# Shaping a minibinder against spermidine synthase

The starting design was a 65-residue minibinder that the modelling could not place on its target with any confidence. That target was spermidine synthase from Betaproteobacteria, an enzyme of polyamine synthesis.

Target sequence: MKAAPAPSSAPLPEVNFSDQGDVRSLHLGTIWIQGSMRLSAPFDIELEYVQRMMAWLLFVDPASVAKRHAMQLGLGAAALTKFCHRKLRMAKVTAIELNPQVVAACRLWFKLPADDARLSVVLGDAAEVAAHAHWRGQVDALQVDLYDHEAAAPVLDSEPFYRDCRSLLTEDGCMTVNLFGRSSSYERSLRHIQGAFGIEAVWAFRPTREGNIIVLALRTPAHPERAALVARAEAVEARWGLPARKWLRVFKPA

Starting design: SKQKLNLRGFDVTWTIEKVKDPDGNKYKVLVITARNKKDPKKVERHMFMFDADEPIGDPEALIIR

The two are predicted to dock like this:
């Protein structure tokens, strides 16, 4: 009798990466880019959709950022992890990655620092971590990037997963999630996020040229006045060099 | 599943490098270097990571020339 493989028992994708010009890109068994690093500035964020995963900065006092905890579900090319650790200098950065070859590639080729007092890279399953009581109420910025270009992790179509993610957040914390694909797949995930967080808590970007759609969901709904968002975006640009003013044209309540 | 690289119009070479991560785990890296025949300044590098004991096979199986 042929046993069907469990999702976690399937062979992990082959890790590969490529250099073209000043950019190194991570691939997971396809030609599609899963993450990139600018070789001349490895702690900045190269990819637009990855920059948009920092939109949580619009909802917090910039002076409070260094005291907060960021958690990444999915390491990618470690761009968010490195940015949170080295540029934002956050008090705690926790990255969860299932594939040990991805962790090794990030250490060897993508300038991921060794773990220290503020950085922990943990081999683990994103759904198991999100459900674990240890982490409840501890995360200020939860960043979910589990989308492998043509194949979303099944949890991205699961409202219970997003309820677990919400349970991780501090009172003023939020989740950002990278979505991609056909409009019906995006619409199902958006409905699940709205179901878990409430419609009033959810914001979304318009798609990037590459088709990534970043959705943000707040533990506590917030709709700041536009003038306040502009001031926050200017502070984010001045402090950390992210294109936050450009986000305001394409980032709206969903 | 592995994808093939479309390197038509490129001069292609490869090497295999041995590396060790900070935890002591050993890997092999197949490094494919492709230089554009019409503009040799345009170089692409494609790197495939294997466990130390994993057979690599024929690198040509990854390339469309």

All structures and outcomes described here were predicted by computer, and none was checked by experiment. Each trial made one or more replacements in the best design so far and was judged against it.

## Trial 1: V29L and M47F

The binder received V29L in its second strand and M47F in its third, and the predicted effect was strongly positive. A definite binding position now emerged. Leu29 lay against the target's Phe17 and Trp109, while Phe47 met Phe17 and Asp19 and formed a hydrogen bond with Phe17, backbone to backbone, as paired strands do.

Leucine reaches farther than valine, and phenylalanine offers a broad, rigid face, so together they probably covered the target's aromatic patch better. Their separate shares could not be told from this trial. Both were carried forward.

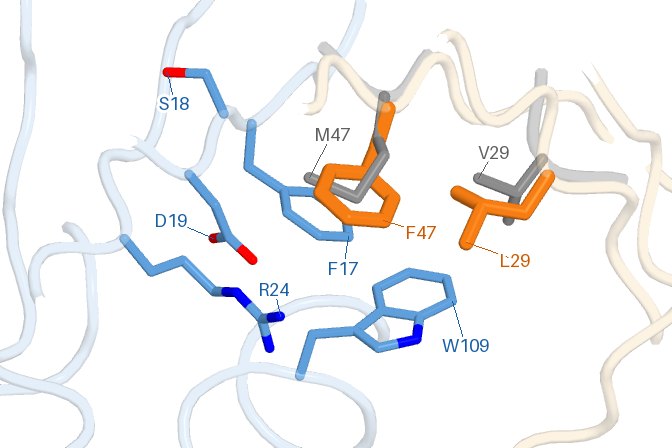
M47F and V29L beside the target's Phe17, Asp19 and Trp109, with old side chains in gray, new ones in orange and target residues in blue. In every panel, a dashed line is a polar contact in that particular model; a bond that most other predictions lack is treated as absent in the text.

## Trial 2: D51L

Replacement D51L, in the binder's third strand, had a positive predicted effect. Asp51 had been hydrogen-bonded to Gln101 in a target helix, and Leu51 rested against that same residue instead. Shielding a charged group from water is costly, and the hydrogen bond may not have repaid that cost. Leu51 joined the best design so far.

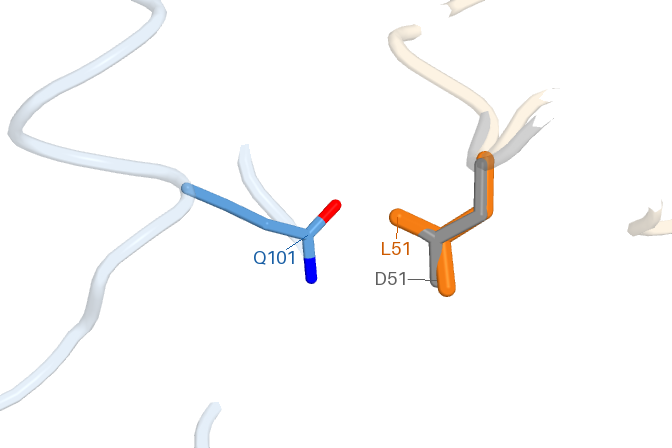
D51L next to the target's Gln101.

## Trial 3: Y27W and L51M

Combining Y27W in the second strand with L51M gave a large negative predicted effect. The binder's Tyr27 had touched the target's Ala104, and the larger Trp27 reached Gln101 as well. Met51 did not hold leucine's contact with Gln101, although the binder's Met49 gained one with Ala105. The bulky ring may have fitted poorly against the helix, or the flexible methionine may have settled less well than leucine. Neither was kept.

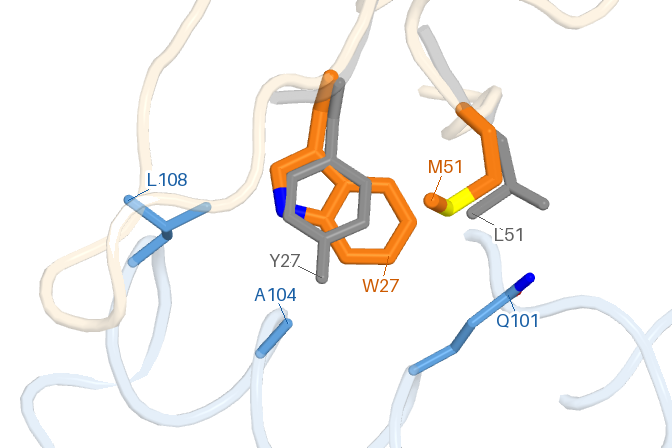
Y27W and L51M with the target's Gln101, Ala104 and Leu108.

## Trial 4: V19P and H46N

With V19P in the first strand and H46N in the third, the predicted effect was sharply negative. The binder's Val19 had leaned on the target's Trp109, and Pro19 touched both Trp109 and Leu108. His46 had lain against the target's Ser18, whereas Asn46 only grazed Ser18 and Phe17. Elsewhere, the binder's Lys2 lost its salt bridge to Glu14, and its Gln3 parted from Thr30.

Proline lacks the backbone NH used in strand pairing and may have distorted the binder, while asparagine offers less surface than histidine. Either could have been responsible, and both were discarded.

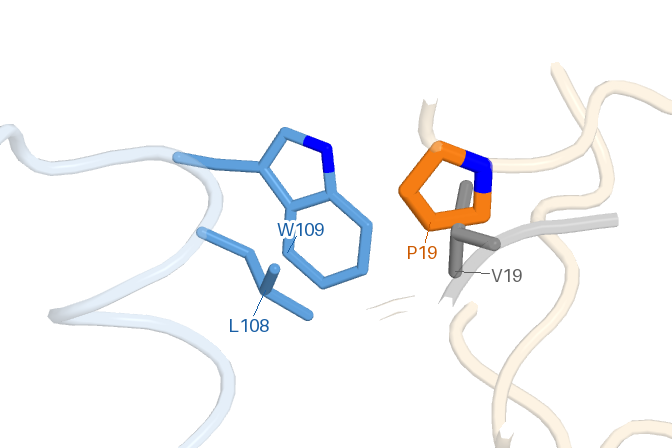
V19P near the target's Leu108 and Trp109.

## Trial 5: D21F and F47I

The pair D21F and F47I produced a strongly negative predicted effect. Previously, Asp21 in the binder's first strand had touched the target's Leu108, and Phe47 had extended along Phe17, Ser18 and Asp19. The variant could no longer be placed reliably. Isoleucine may have been a poor substitute for the flat ring, but the added bulk at position 21 could also have interfered. The pair was dropped.

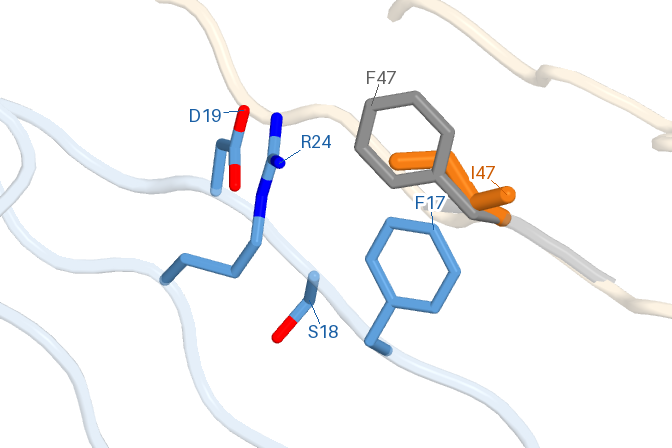
F47I, with the variant laid onto the earlier design's pose, beside the target's Phe17, Ser18, Asp19 and Arg24.

## Trial 6: K42N

For K42N, in a binder loop, the predicted effect was essentially neutral. Lys42 had made no lasting contact with the target, and Asn42 merely brushed Gln20. Exchanging polar residues at the rim of an interface often matters little, since both remain largely in water. Lys42 stayed.

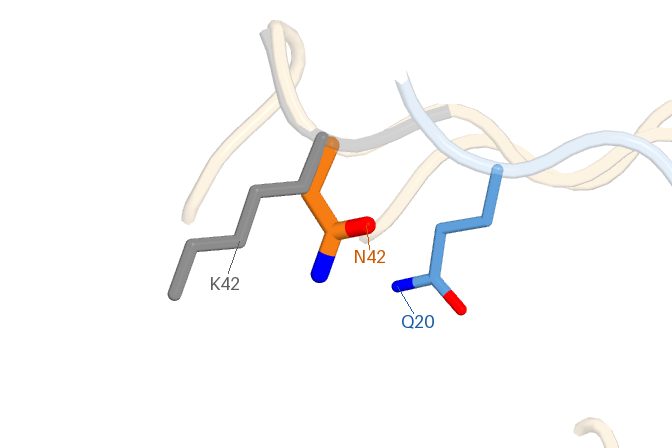
K42N near the target's Gln20.

## Trial 7: L29S and E44D

L29S was tried with E44D, and the predicted effect was heavily negative. The binder's Leu29 had lain against Phe17 and Trp109, and Glu44, in its third strand, against Gln20. With both shortened, the modelling found no dependable binding position. Small, polar serine probably left the target's aromatic rings poorly covered, although the shorter reach of aspartate may have contributed. Neither replacement was retained.

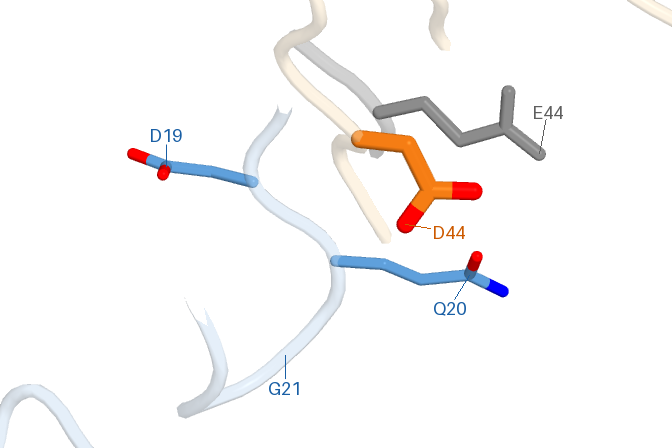
E44D, with the variant laid onto the earlier design's pose, beside the target's Asp19, Gln20 and Gly21.

## Trial 8: L29M

On its own, L29M had a large negative predicted effect. Met29 touched the target's Phe17 and Trp109 just as Leu29 had, so the contacts did not explain the loss. Methionine is unbranched and more flexible, and may have filled the space less snugly. Hydrophobic character alone was apparently not enough, and leucine remained.

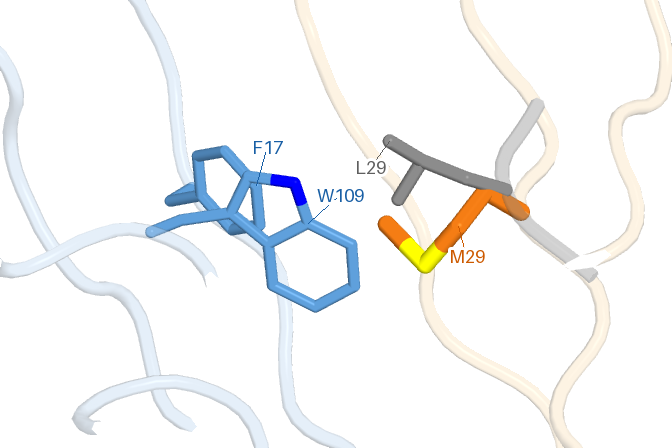
L29M against the target's Phe17 and Trp109.

## Trial 9: S1T and M49F

The predicted effect of S1T, at the binder's N-terminus, together with M49F, in its third strand, was negative. Ser1 had skimmed the target's Glu14, and Thr1 made no steady contact. Phe49 kept methionine's contacts with Val15, Gln101 and Trp109 and added Ala105, but the backbone hydrogen bond to Val15 disappeared. The binder's Gln3, Pro22 and Leu51 also lost touch with Ile31, Arg107 and Gln101, respectively.

A rigid ring may have wedged the surfaces apart where methionine could bend, though its effect was not isolated. Both replacements were set aside.

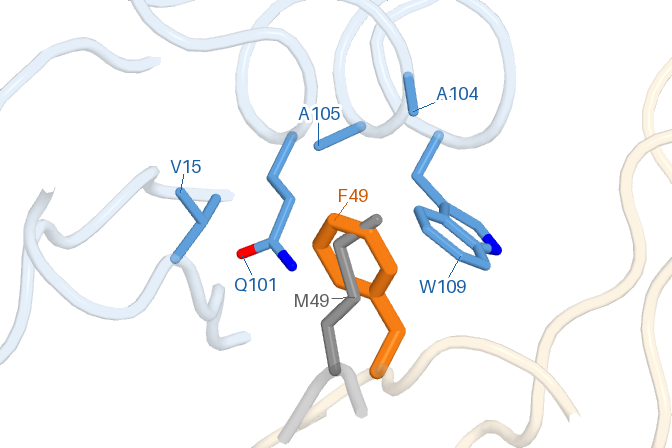
M49F among the target's Val15, Gln101, Ala104, Ala105 and Trp109.

## Trial 10: L29V and F47M

Replacements L29V and F47M restored the starting residues at these positions, with a strongly negative predicted effect. Val29 still touched the target's Trp109 but no longer Phe17. Met47 kept the backbone bond to Phe17 and the contacts with Phe17 and Ser18, but lost Asp19. The binder's Met49 gained Ala105 and lost Val15, and the salt bridge from its Lys2 to Glu14 broke.

As in trial 1, leucine and phenylalanine appeared to cover this patch more fully as a pair, and they stayed in place.

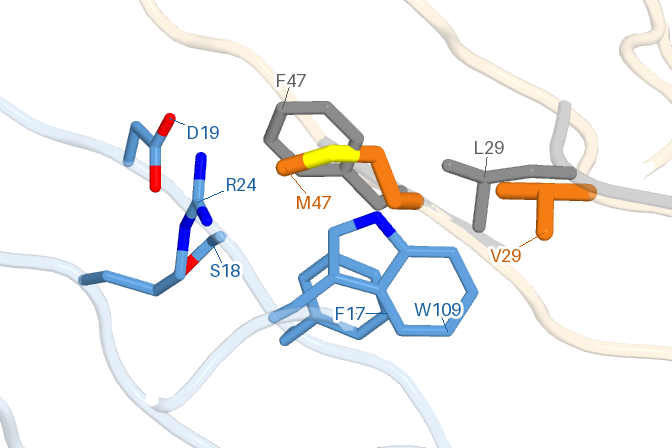
F47M and L29V with the target's Phe17, Ser18, Asp19 and Trp109.

## Trial 11: F47L

When F47L was made alone, the predicted effect was large and negative. Leu47 preserved the backbone bond and the contact with the target's Phe17, but did not extend to Ser18 or Asp19. This isolated the side chain at position 47 and suggested that the ring's reach along the target strand mattered, beyond its hydrophobicity. Phe47 was retained.

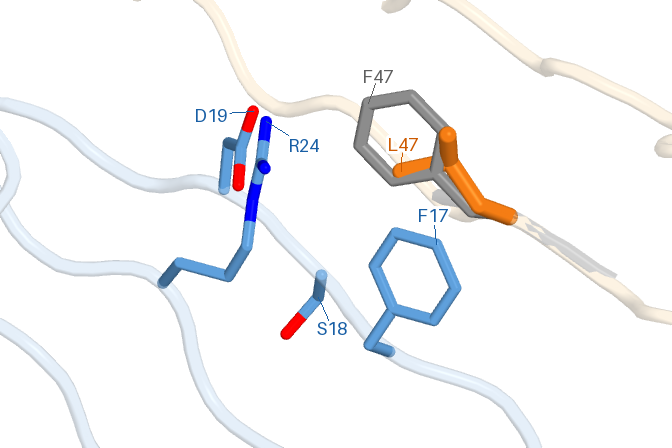
F47L beside the target's Phe17, Ser18, Asp19 and Arg24.

## Trial 12: Q3Y and V19A

Q3Y, in the binder's N-terminal loop, was combined with V19A, and the predicted effect was positive. Gln3 had touched the target's Thr30 and Ile31 and hydrogen-bonded to the Ile31 backbone. Tyr3 gave up that bond but spread across Gly29, Thr30 and Ile31. Ala19 stayed against Trp109, as valine had, while the binder's Leu51 lost its contact with Gln101.

A flat ring can lie close to the backbone at a glycine, which may have helped, but the smaller residue at position 19 might equally have eased the fit. Both entered the best design so far.

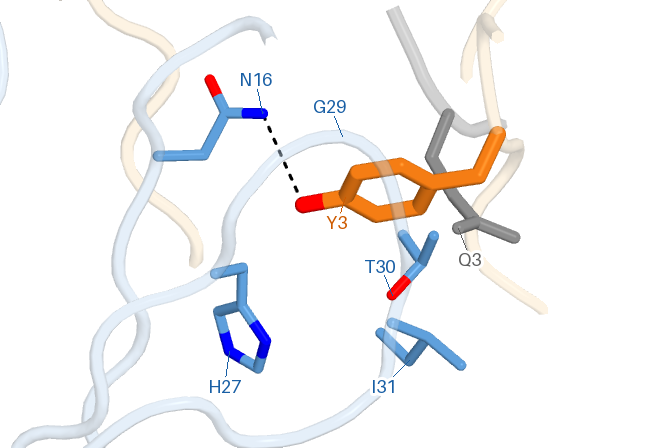
Q3Y with the target's Asn16, His27, Gly29, Thr30 and Ile31.

## Trial 13: S1V and F47S

A strongly negative predicted effect followed from S1V with F47S. Neither serine nor valine at position 1 held a contact with the target. Ser47 kept the backbone bond and the contact with Phe17 but lost Ser18 and Asp19. New contacts from the binder's Ala19 to Leu108 and its Met49 to Ala104 did not compensate. Removing the ring was the likelier cause, and the variant was dropped.

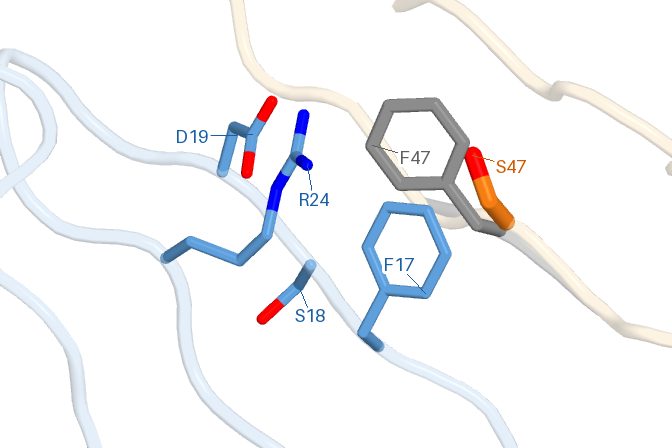
F47S near the target's Phe17, Ser18, Asp19 and Arg24.

## Trial 14: F47S

F47S by itself also had a large negative predicted effect. Ser47 touched only the target's Phe17, without the backbone bond. The binder shifted, and its His46 came away from Ser18. This replacement was therefore sufficient for a loss like that in trial 13, and the ring seemed to help hold the paired strands in position. Phe47 remained.

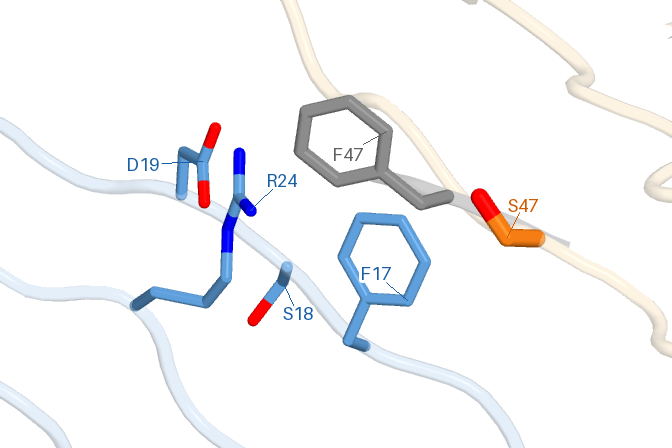
F47S alongside the target's Phe17, Ser18, Asp19 and Arg24.

## Trial 15: Y3W

Enlarging the binder's loop residue through Y3W gave a negative predicted effect. Trp3 kept tyrosine's contacts with the target's Gly29, Thr30 and Ile31 and added Asn16, so no lost contact accounted for the result. The larger ring may have sat less comfortably or shielded the polar Asn16 from water. Tyr3 was kept.

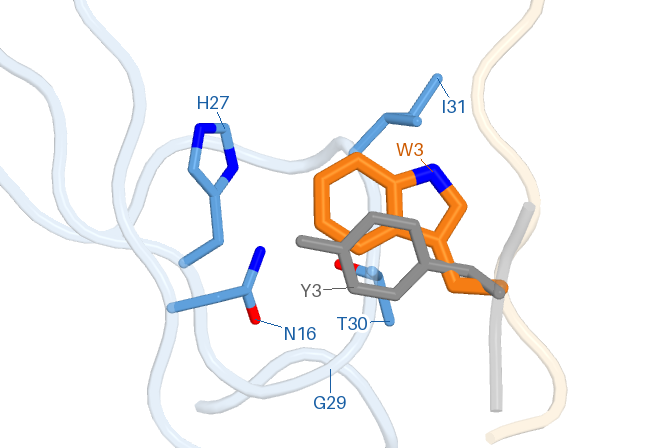
Y3W with the target's Asn16, His27, Gly29, Thr30 and Ile31.

## Trial 16: L29R

For L29R, the predicted effect was severely negative. Leu29 had nestled against the target's Phe17 and Trp109, but with arginine there the binder had no reliable placement. Arginine can interact well with aromatic rings, yet its length and charge probably ill suited a space where even methionine had fared badly. Leucine stayed.

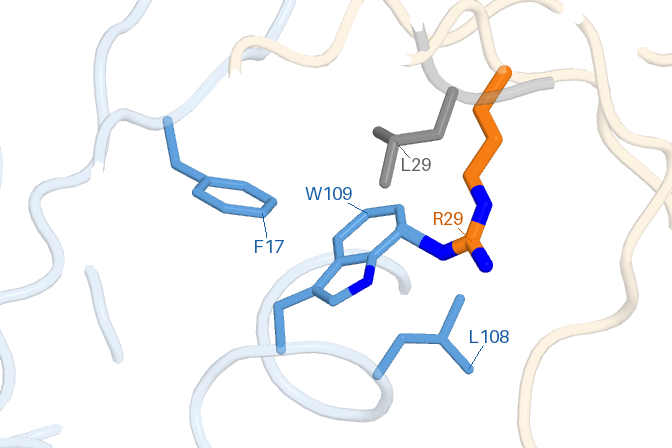
L29R with the target's Phe17, Leu108 and Trp109.

## Trial 17: Y3W and A19S

Together, Y3W and A19S had a negative predicted effect. Trp3 again added the target's Asn16 to the contacts made by tyrosine, and Ser19 touched Trp109 as alanine had. Since Y3W alone had also been unfavorable, serine evidently did not rescue it, and any cost of its own remained unclear. Neither was adopted.

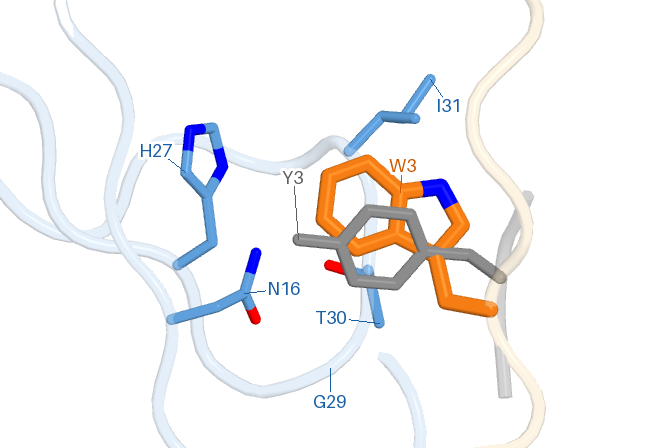
Y3W beside the target's Asn16, His27, Gly29, Thr30 and Ile31.

## The final design and what the target wants

The best design overall came from trial 12 and carried Q3Y, V19A, V29L, M47F and D51L. The predicted effect relative to the start was strongly positive, and the interface was modelled with confidence.

Final design: SKYKLNLRGFDVTWTIEKAKDPDGNKYKLLVITARNKKDPKKVERHFFMFLADEPIGDPEALIIR

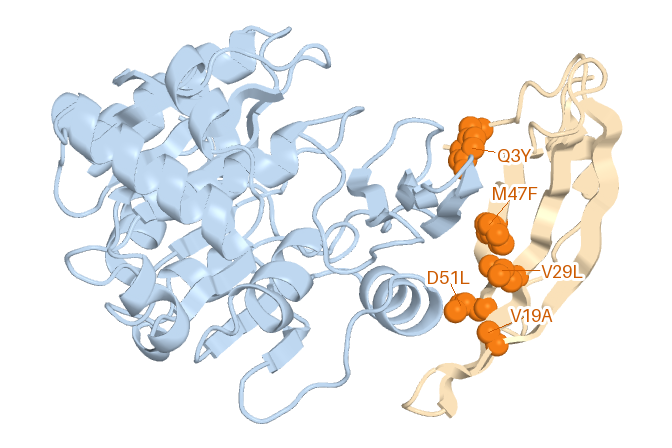
The whole final complex, with the target in pale blue, the binder in pale orange and side chains that differ from the start as orange spheres.

The predictions favored a binder that paired a strand with the target's Asn16 to Asp19, through backbone hydrogen bonds from Arg45, Phe47 and Met49, and covered the patch formed by Phe17 and Trp109. Binder positions 29 and 47 were the most demanding. Position 29 called for the branched, nonpolar shape of leucine, and position 47 for an aromatic ring reaching along Phe17, Ser18 and Asp19.

Around this core, the predictions favored tyrosine at position 3 over the target's Gly29 to Ile31, and accepted a small alanine at position 19 beside Trp109. Leucine was preferred to aspartate at position 51, although its contact with Gln101 did not persist. Flexible Met49, against Val15, Gln101 and Trp109, and Tyr27, against Ala104 and Leu108, were best left in place on the evidence of paired replacements.

The predictions argued against methionine or arginine at position 29, leucine or serine at position 47, and tryptophan at position 3. Less certainly, they discouraged smaller residues at position 29, proline at position 19 and added bulk at positions 21, 27 and 49. Throughout, a side chain of the appropriate shape appeared to matter more than one that simply touched more of the target.